How does a protein get a grip on a surface made largely of hydrocarbon? Nonpolar side chains offer no hydrogen bonds to steer by, so a partner has to match their shape while accommodating the backbone and the few charges nearby. That is the problem posed by our site, on an SseB protein N-terminal domain-containing protein from Streptomycetaceae.

Here is the target sequence: MELTAEIAAIRAGGGDPARLVGEFRRTALFVPFAVGDDGSHEGLMSAVTGGIRWFYAFTDEQALARFAVARADADRSWEYLSILGARLTDAVIPLVDGPAGVAVNVADEDGSMFFPPVSGIVPDAYAVDVDPAGAA

We start from this 120-residue nanobody: QVQLVESGGGLVQAGGSLRLSCAASGFTFTWYLMGWYRQAPGKQRELVAAIDLAGSTDYADFVEGRFTISRGNAKNTVYLQMNSLSVEDTAVYYCATKFAFLMDPSNYYWGQGTQVTVSS

Backbone model:
């Protein structure tokens, strides 16, 4: 089942969280680059809220386009990385200062899902719910 | 399916203590926010204490440092230690949980509740 279908199932009060996470990990996601004032790439686009850095990820270009419209920035050229959810959580997030997660399809009010930096989502060394002494 | 079973309620004299437990099953416990709510007769259900995925706690003002929420992730259990109880704490106490990956509050799951009665 596709990630968007698993998200819809969870949001409808059904679904299976383990299946959702599995589909997230196997889905190629579009992650826009943050662009500096000089047009250079400043890494992957993210926002910090509640002490967590959230990388923006989109299941297709249409979902990214809806995000661009919501930001009043749809006429900008949106460059992005295509990357598996598993690679975001297992390779990218460990390189970030502080806890980080992935926010999927945030412009889709009924289609969004947040994958927080917890055990089972990110490596335990970077999970906020694991005692650092126990993780060592 | 999500199941929450509260225990530890009962009759206690004012100034006494109780420890409530909520055993959770049917879900990945650490992917869920946990909380305790209470409802006295004729009143709205109100938050008592909540604990997030990182173990950070939030308490209602009326708790005034008397209660402590904790979670035992290895035991799939959330606790509420209640000290210095007064008659105003008499209520049914409910365990509640929410899948932590959603921003929408609409998907809460509730236990059946446990009665706490404080006598003078």
């Amino acid at each position: 089942m596709e990630l968007t279908a698993e998200i819809a199932a969870i949001r409808a009060g059904g679904g299976d969280p383990a299946r959702l996470v599995g589909e997230f990990r196997r889905t190629a996601l579009f992650v826009p680059f943050a662009v500096g004032d000089d047009g250079s790439h400043e890494g992957l686009m993210s926002a910090v809220t509640g002490g967590i850095r959230w990388f923006y990820a989109f299941t297709d270009e249409q979902a990214l386009a809806r995000f661009a419209v919501a930001r009043a920035d749809a006429d900008r050229s949106w460059e992005y990385l295509s990357i598996l959810g598993a690679r975001l959580t297992d390779a990218v997030i460990p390189l970030v200062d502080g806890p980080a997660g992935v926010a999927v399809n945030v412009a889709d009010e009924d289609g969004s899902m947040f994958f927080p930096p917890v055990s089972g989502i990110v490596p335990d060394a970077y999970a906020v719910d694991v005692d650092p002494a126990g993780a060592a | 399916q999500v199941q929450l079973v509260e225990s530890g309620g009962g009759l206690v004299q004012a100034g006494g203590s109780l420890r409530l437990s909520c055993a959770a099953s049917g879900f990945t416990f650490t992917w869920y926010l946990m909380g305790w709510y209470r409802q006295a007769p004729g009143k709205q259900r109100e938050l008592v204490a909540a604990i997030d995925l990182a173990g950070s706690t939030d308490y209602a003002d009326f708790v005034e440092g008397r209660f402590t929420i904790s979670r035992g992730n290895a035991k799939n259990t959330v606790y509420l230690q209640m000290n210095s109880l007064s008659v105003e704490d008499t209520a049914v106490y409910y365990c509640a949980t929410k899948f932590a990956f959603l921003m929408d509050p609409s998907n809460y799951y509730w236990g059946q509740g446990t009665q706490v009665t404080v006598s003078s």

Every structure we discuss is predicted, and every verdict on binding is computed from those structures rather than measured. Residues are numbered sequentially along each chain, not by antibody convention. Each mutant is built on and compared with the current lead, the best design so far.

## Mutant 1: Trp31Phe

We begin in CDR1, the first binding loop, with Trp31Phe. The binder's tryptophan lies against target Pro17, Ala18, Val21, Gly120 and Ile121, and hydrogen-bonds to the backbone of Ser119.

This mutant is predicted to bind worse. Phenylalanine picks up target Val118 but gives up Ala18, Gly120 and the hydrogen bond. It probably misses both the breadth of the indole ring and its NH donor, so tryptophan stays.

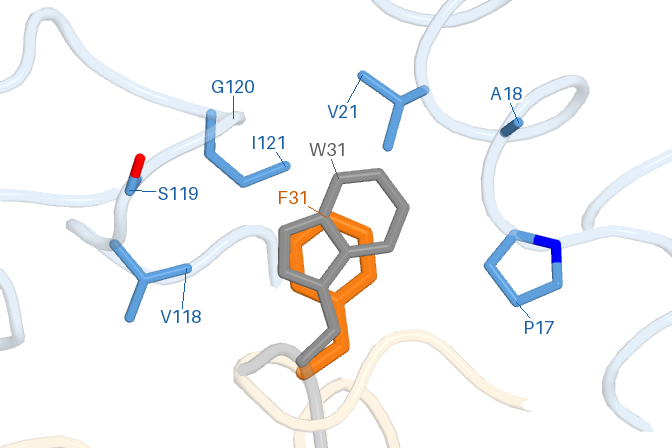
Trp31Phe is shown with the old side chain gray, the new one orange and target residues blue, including Pro17, Val21, Ser119 and Ile121. The close-ups each come from a single predicted structure, whose polar contacts are dashed; the description keeps to bonds found in a majority of the models.

## Mutant 2: Trp31Asn+Phe101Met

Now the same tryptophan becomes a small, polar asparagine, and Phe101 in CDR3 becomes methionine. That phenylalanine nestles among target Met113, Phe114, Phe115, Pro116 and Ile121, and its backbone hydrogen-bonds to that of Phe114.

The pair scores far below the current lead and cannot be placed reliably on the target. Losing two aromatic rings plausibly removes much of the packing, though this mutant alone cannot divide the blame.

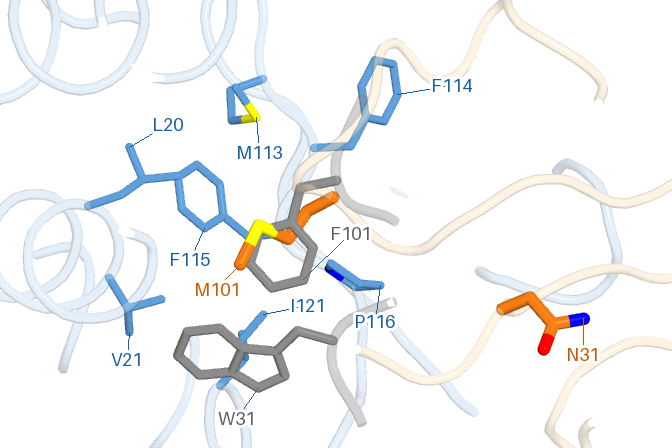
Trp31Asn+Phe101Met is shown with target Leu20, Val21, Met113 through Pro116, and Ile121.

## Mutant 3: Tyr32Thr+Tyr109Leu

Here two binder tyrosines give way to threonine and leucine. Tyr32 in CDR1 only grazes target Pro17, and Tyr109 in CDR3 just brushes target Gly13.

Predicted binding is far worse, with no trustworthy arrangement of the complex. Such light contacts do not explain the drop. One or both tyrosines may support the binder's own loops.

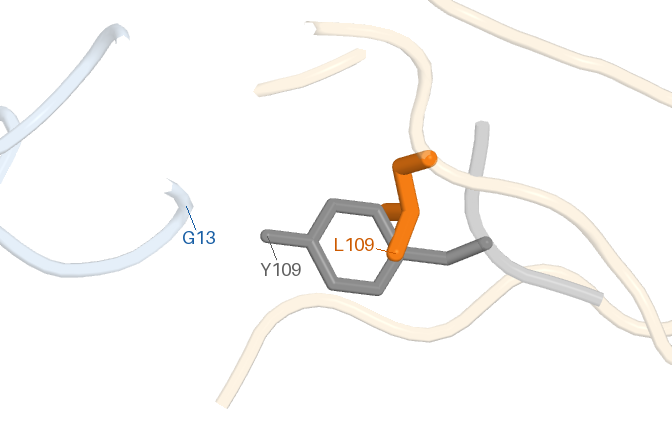
Tyr109Leu is shown beside target Gly13.

## Mutant 4: Ala54Leu

Moving to CDR2, Ala54Leu enlarges a binder side chain whose methyl group rests on target Val128.

The mutant scores about level with the current lead and is not kept. Leucine reaches target Ile52 as well as Val128, and binder Thr30 now touches and hydrogen-bonds to target Asp129. Added contact, then, need not improve a prediction.

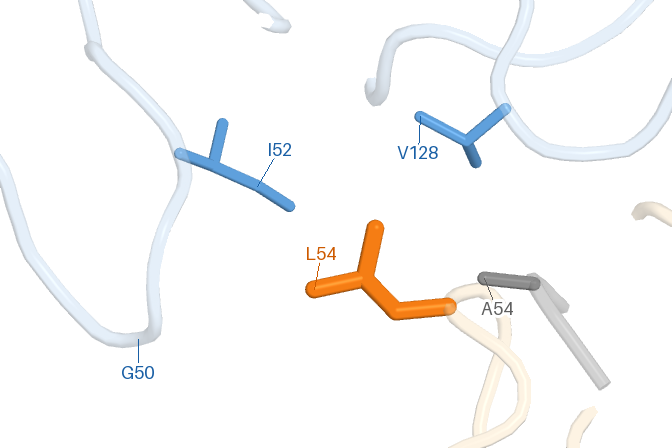
Ala54Leu appears with target Gly50, Ile52 and Val128.

## Mutant 5: Ala54Arg

What about a charge there? Ala54Arg replaces the same methyl on target Val128 with a long, positive side chain.

Predicted binding is essentially unchanged, and alanine remains. Arginine lies along target Ile52 and Val128 and hydrogen-bonds to the backbone of Gly51. With three such different residues faring alike, this looks like a tolerant edge of the interface.

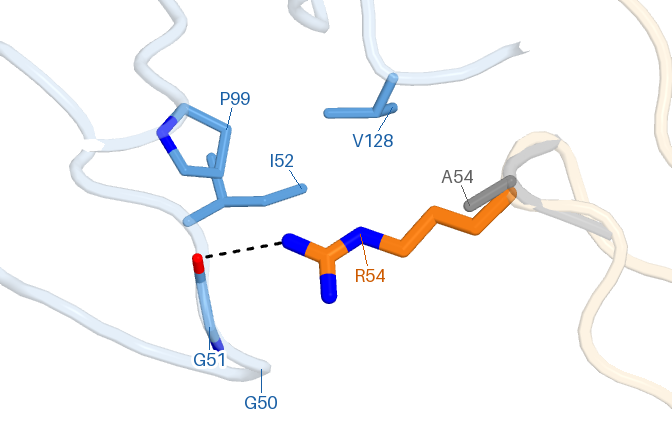
Ala54Arg appears with target Gly50, Gly51, Ile52, Pro99 and Val128.

## Mutant 6: Phe101Met

Next comes Phe101Met by itself. A flexible thioether replaces the ring that sits against target Met113 through Pro116 and Ile121.

The mutant is predicted to bind far worse, and its position on the target is uncertain. This mutation alone is therefore enough for a large loss, which leaves the effect of Trp31Asn unknown. The target seems to favor a rigid, flat ring here.

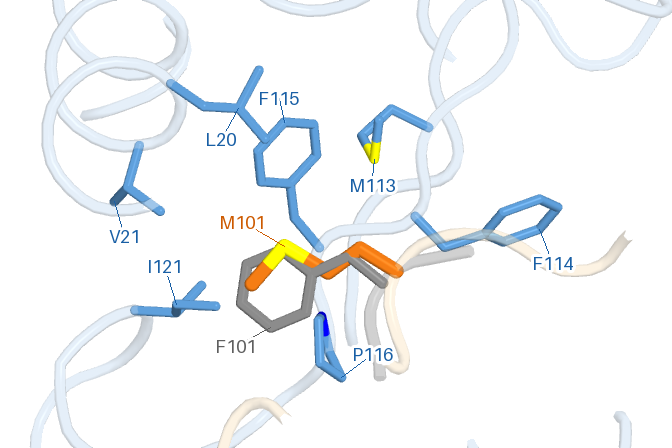
Phe101Met is drawn among target Leu20, Val21, Met113 through Pro116, and Ile121.

## Mutant 7: Leu102Gln

One step along CDR3, Leu102Gln puts an amide in place of a leucine that touches target Arg11 and Met113.

It scores above the starting design and becomes the current lead. Glutamine keeps only the Arg11 contact, while binder Thr30 settles against target Asp129 and framework Asn73 hydrogen-bonds to that aspartate's backbone. A polar group may be a better neighbor for arginine, although the gain could also come from those distant contacts.

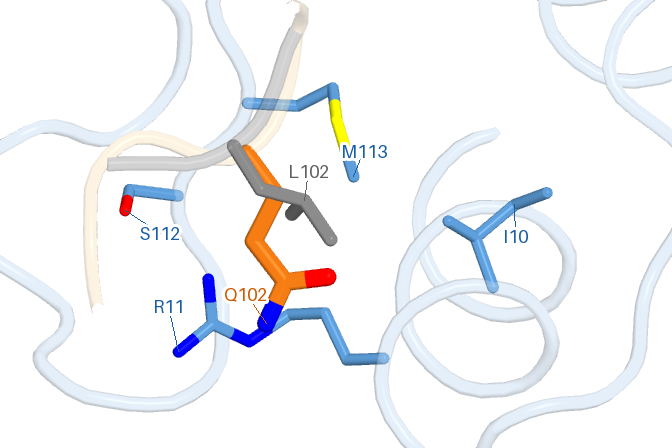
Leu102Gln is shown with target Ile10, Arg11, Ser112 and Met113.

## Mutant 8: Phe101Met

With Gln102 in place, we see Phe101Met again, taking the ring away from target Met113 through Pro116 and Ile121.

The result falls far below the current lead. This time we can inspect the model: methionine keeps all those neighbors and the backbone hydrogen bond, and even adds target Val21. The contacts do not account for the loss, but a slender chain may touch the same walls without filling the space as a ring does.

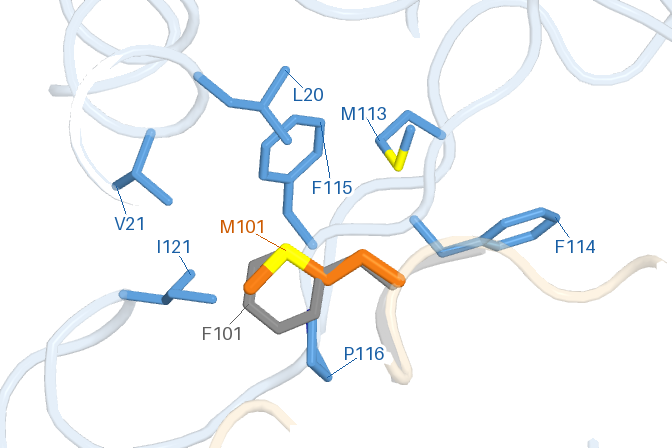
Phe101Met is shown with target residues including Val21, Phe114, Phe115 and Ile121.

## Mutant 9: Phe101Glu

Phe101Glu puts a carboxylate where the ring meets those same nonpolar target residues.

This mutant is predicted to bind far worse, and no dependable complex emerges. Burying the charge would likely mean stripping away its water with no positive partner to compensate.

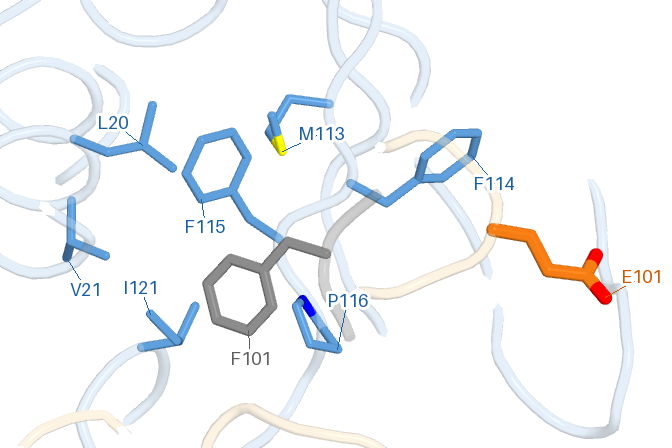
Phe101Glu, laid onto the earlier design's pose, is shown with target Leu20, Val21, Met113 through Pro116, and Ile121.

## Mutant 10: Leu53Trp

Back in CDR2, Leu53Trp swaps a leucine resting on target Pro116 and Val118 for the largest aromatic side chain.

It scores below the current lead. Tryptophan keeps both neighbors and adds target Ile52, Trp54, Pro117 and Val128. Elsewhere, however, binder Trp31 loses target Ala18, binder Ala54 loses target Val128, and binder Asn73 loses its hydrogen bond to Asp129. The bulky indole may make room for itself by shifting the rest of the binder.

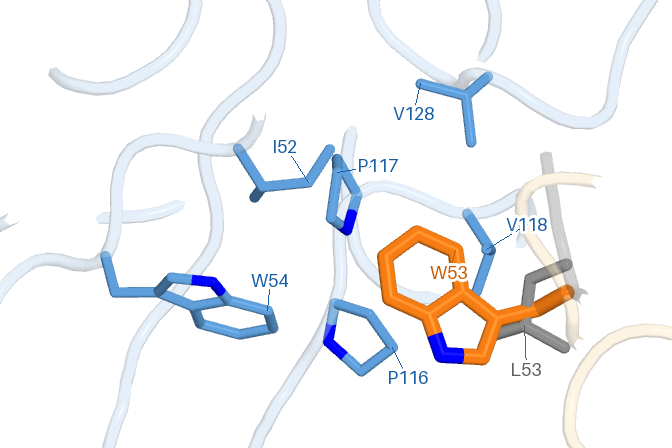
Leu53Trp is drawn with target Ile52, Trp54, Pro116 through Val118, and Val128.

## Mutant 11: Tyr32Arg+Phe101Trp

Tyr32Arg adds a charge where the binder skims target Pro17, and Phe101Trp enlarges the ring against target Met113 through Pro116 and Ile121.

Together they are predicted to bind far worse, leaving no convincing placement. Tryptophan may be too large, Tyr32 may be needed for loop shape, or both. Neither mutation is tested alone.

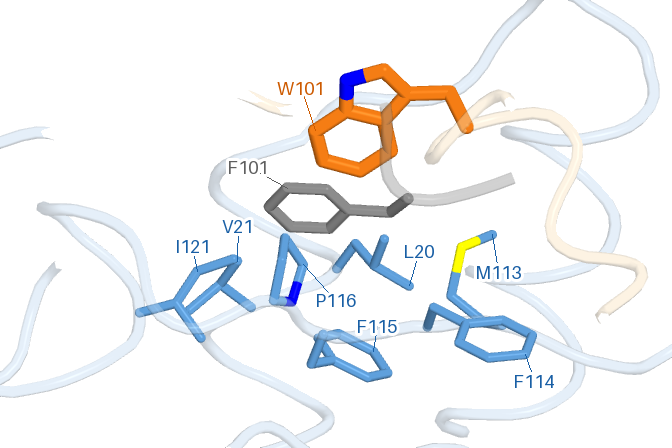
Phe101Trp appears among target Leu20, Val21, Met113 through Pro116, and Ile121.

## Mutant 12: Asp104Gln

Asp104Gln neutralizes and lengthens a CDR3 residue that forms a salt bridge with target Arg11.

Predicted binding is worse, so aspartate stays. Glutamine still hydrogen-bonds to Arg11, while binder Gln102 gains target Met113 and binder Met103 loses target Trp54. The likely lesson is that a neutral hydrogen bond does not replace the attraction of opposite charges here.

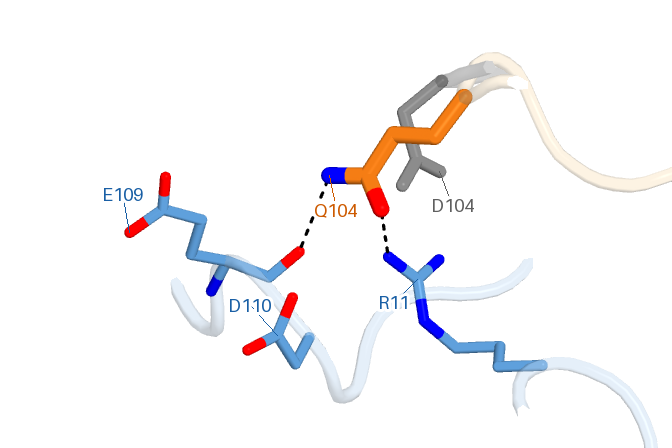
Asp104Gln is shown with target Arg11, Glu109 and Asp110.

## Mutant 13: Lys98Arg+Met103Pro

Both of these mutations fall in CDR3. Lys98, which becomes arginine, has no consistent contact with the target. Met103, which becomes proline, leans on target Trp54 and Phe114.

The pair scores above the current lead, and both are carried forward. Arg98 makes no lasting contact either, while Pro103 sits against target Ser112 and Phe114. Binder Phe101 gains target Val118, though the hydrogen bond from binder Asn73 disappears. Proline may stiffen the loop in a useful shape, but we cannot separate its effect from that of arginine.

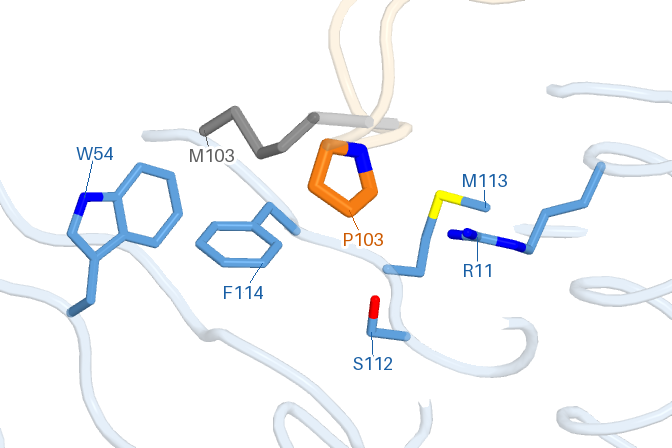
Met103Pro is shown with target Arg11, Trp54 and Ser112 through Phe114.

## Mutant 14: Gly55Glu

Gly55Glu adds an acidic side chain at a CDR2 position that does not regularly touch the target.

The prediction hardly moves, and glycine is retained. Glutamate finds no stable partner, presumably because it faces solvent. Binder Asn107 gains a hydrogen bond to the backbone of target Ile10 and a contact with Gly13, without evident benefit.

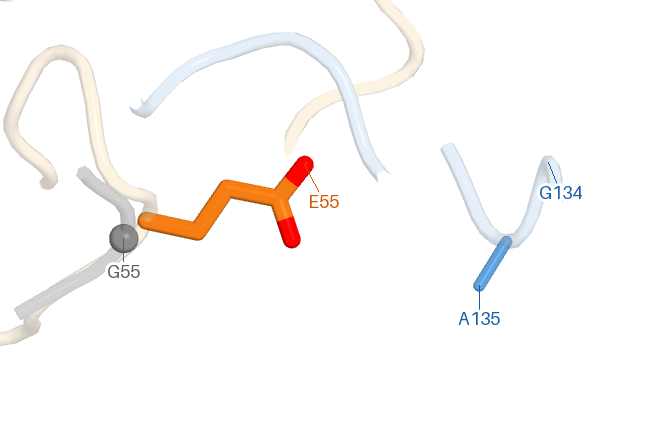
Gly55Glu is drawn with target Gly134 and Ala135.

## Mutant 15: Leu53Phe

Leu53Phe returns us to the binder leucine on target Pro116 and Val118, now with a single aromatic ring.

This mutant is predicted to bind better and takes over as the current lead. Phenylalanine holds both contacts and extends to target Ile52 and Val128, while binder Asn107 meets target Gly13. Size seems to matter: this ring covers more nonpolar surface than leucine, apparently without the displacement suggested for tryptophan.

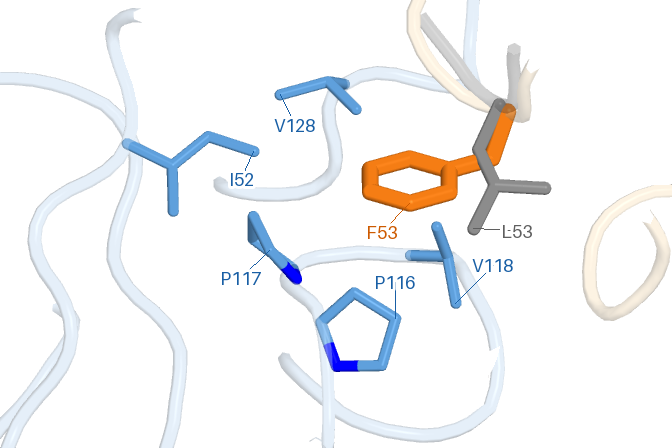
Leu53Phe appears with target Ile52, Pro116 through Val118, and Val128.

## Mutant 16: Pro103Ser

Pro103Ser exchanges the CDR3 proline on target Ser112 and Phe114 for a small, polar, more flexible residue.

The mutant scores below the current lead. Serine makes only glancing contact with Phe114, binder Phe101 loses target Val118, and binder Asn107 loses a hydrogen bond to the backbone of target Arg11. Since Arg98 is unchanged, proline itself is favored over serine, probably for both packing and loop shape.

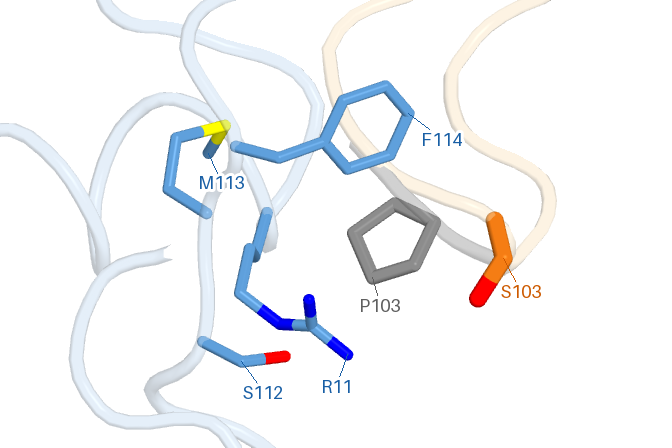
Pro103Ser is shown with target Arg11 and Ser112 through Phe114.

## What this target wants

The best design overall is mutant 15, carrying Leu53Phe+Lys98Arg+Leu102Gln+Met103Pro. It is predicted to bind far better than the start, and its interface is modelled with confidence.

Here is its sequence: QVQLVESGGGLVQAGGSLRLSCAASGFTFTWYLMGWYRQAPGKQRELVAAIDFAGSTDYADFVEGRFTISRGNAKNTVYLQMNSLSVEDTAVYYCATRFAFQPDPSNYYWGQGTQVTVSS

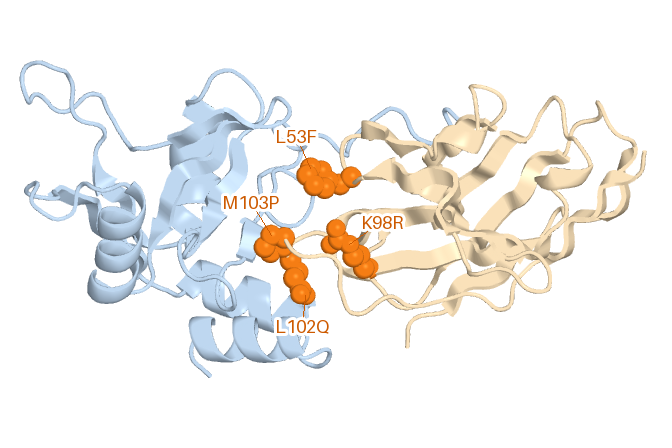
The whole final complex is shown with the target pale blue, the binder pale orange and the side chains that differ from the start as orange spheres.

The predictions favor an aromatic core on the binder. Phe101 lies along target Met113 through Pro116 with a backbone hydrogen bond, Trp31 combines broad packing with a bond to target Ser119, and Phe53 spans the patch from target Pro116 to Ile52. Binder Phe99 covers target Ile10, Pro17 and Leu20, though no mutant tests it.

Around that core, they favor a neutral amide at binder position 102 and a negative charge at 104, both beside target Arg11, with proline between them. Binder Thr30, Asn73 and Asn107 add hydrogen bonds whose worth is untested, while positions 54 and 55 tolerate the replacements we have seen.

The predictions argue against methionine or glutamate at binder position 101, a smaller ring at 31, tryptophan at 53, serine at 103 and losing the salt bridge at 104. Tyr32 and Tyr109 are safest left alone, although that evidence comes only from double mutants. In these models, the target rewards nonpolar side chains of the right size and shape more than it rewards extra contacts.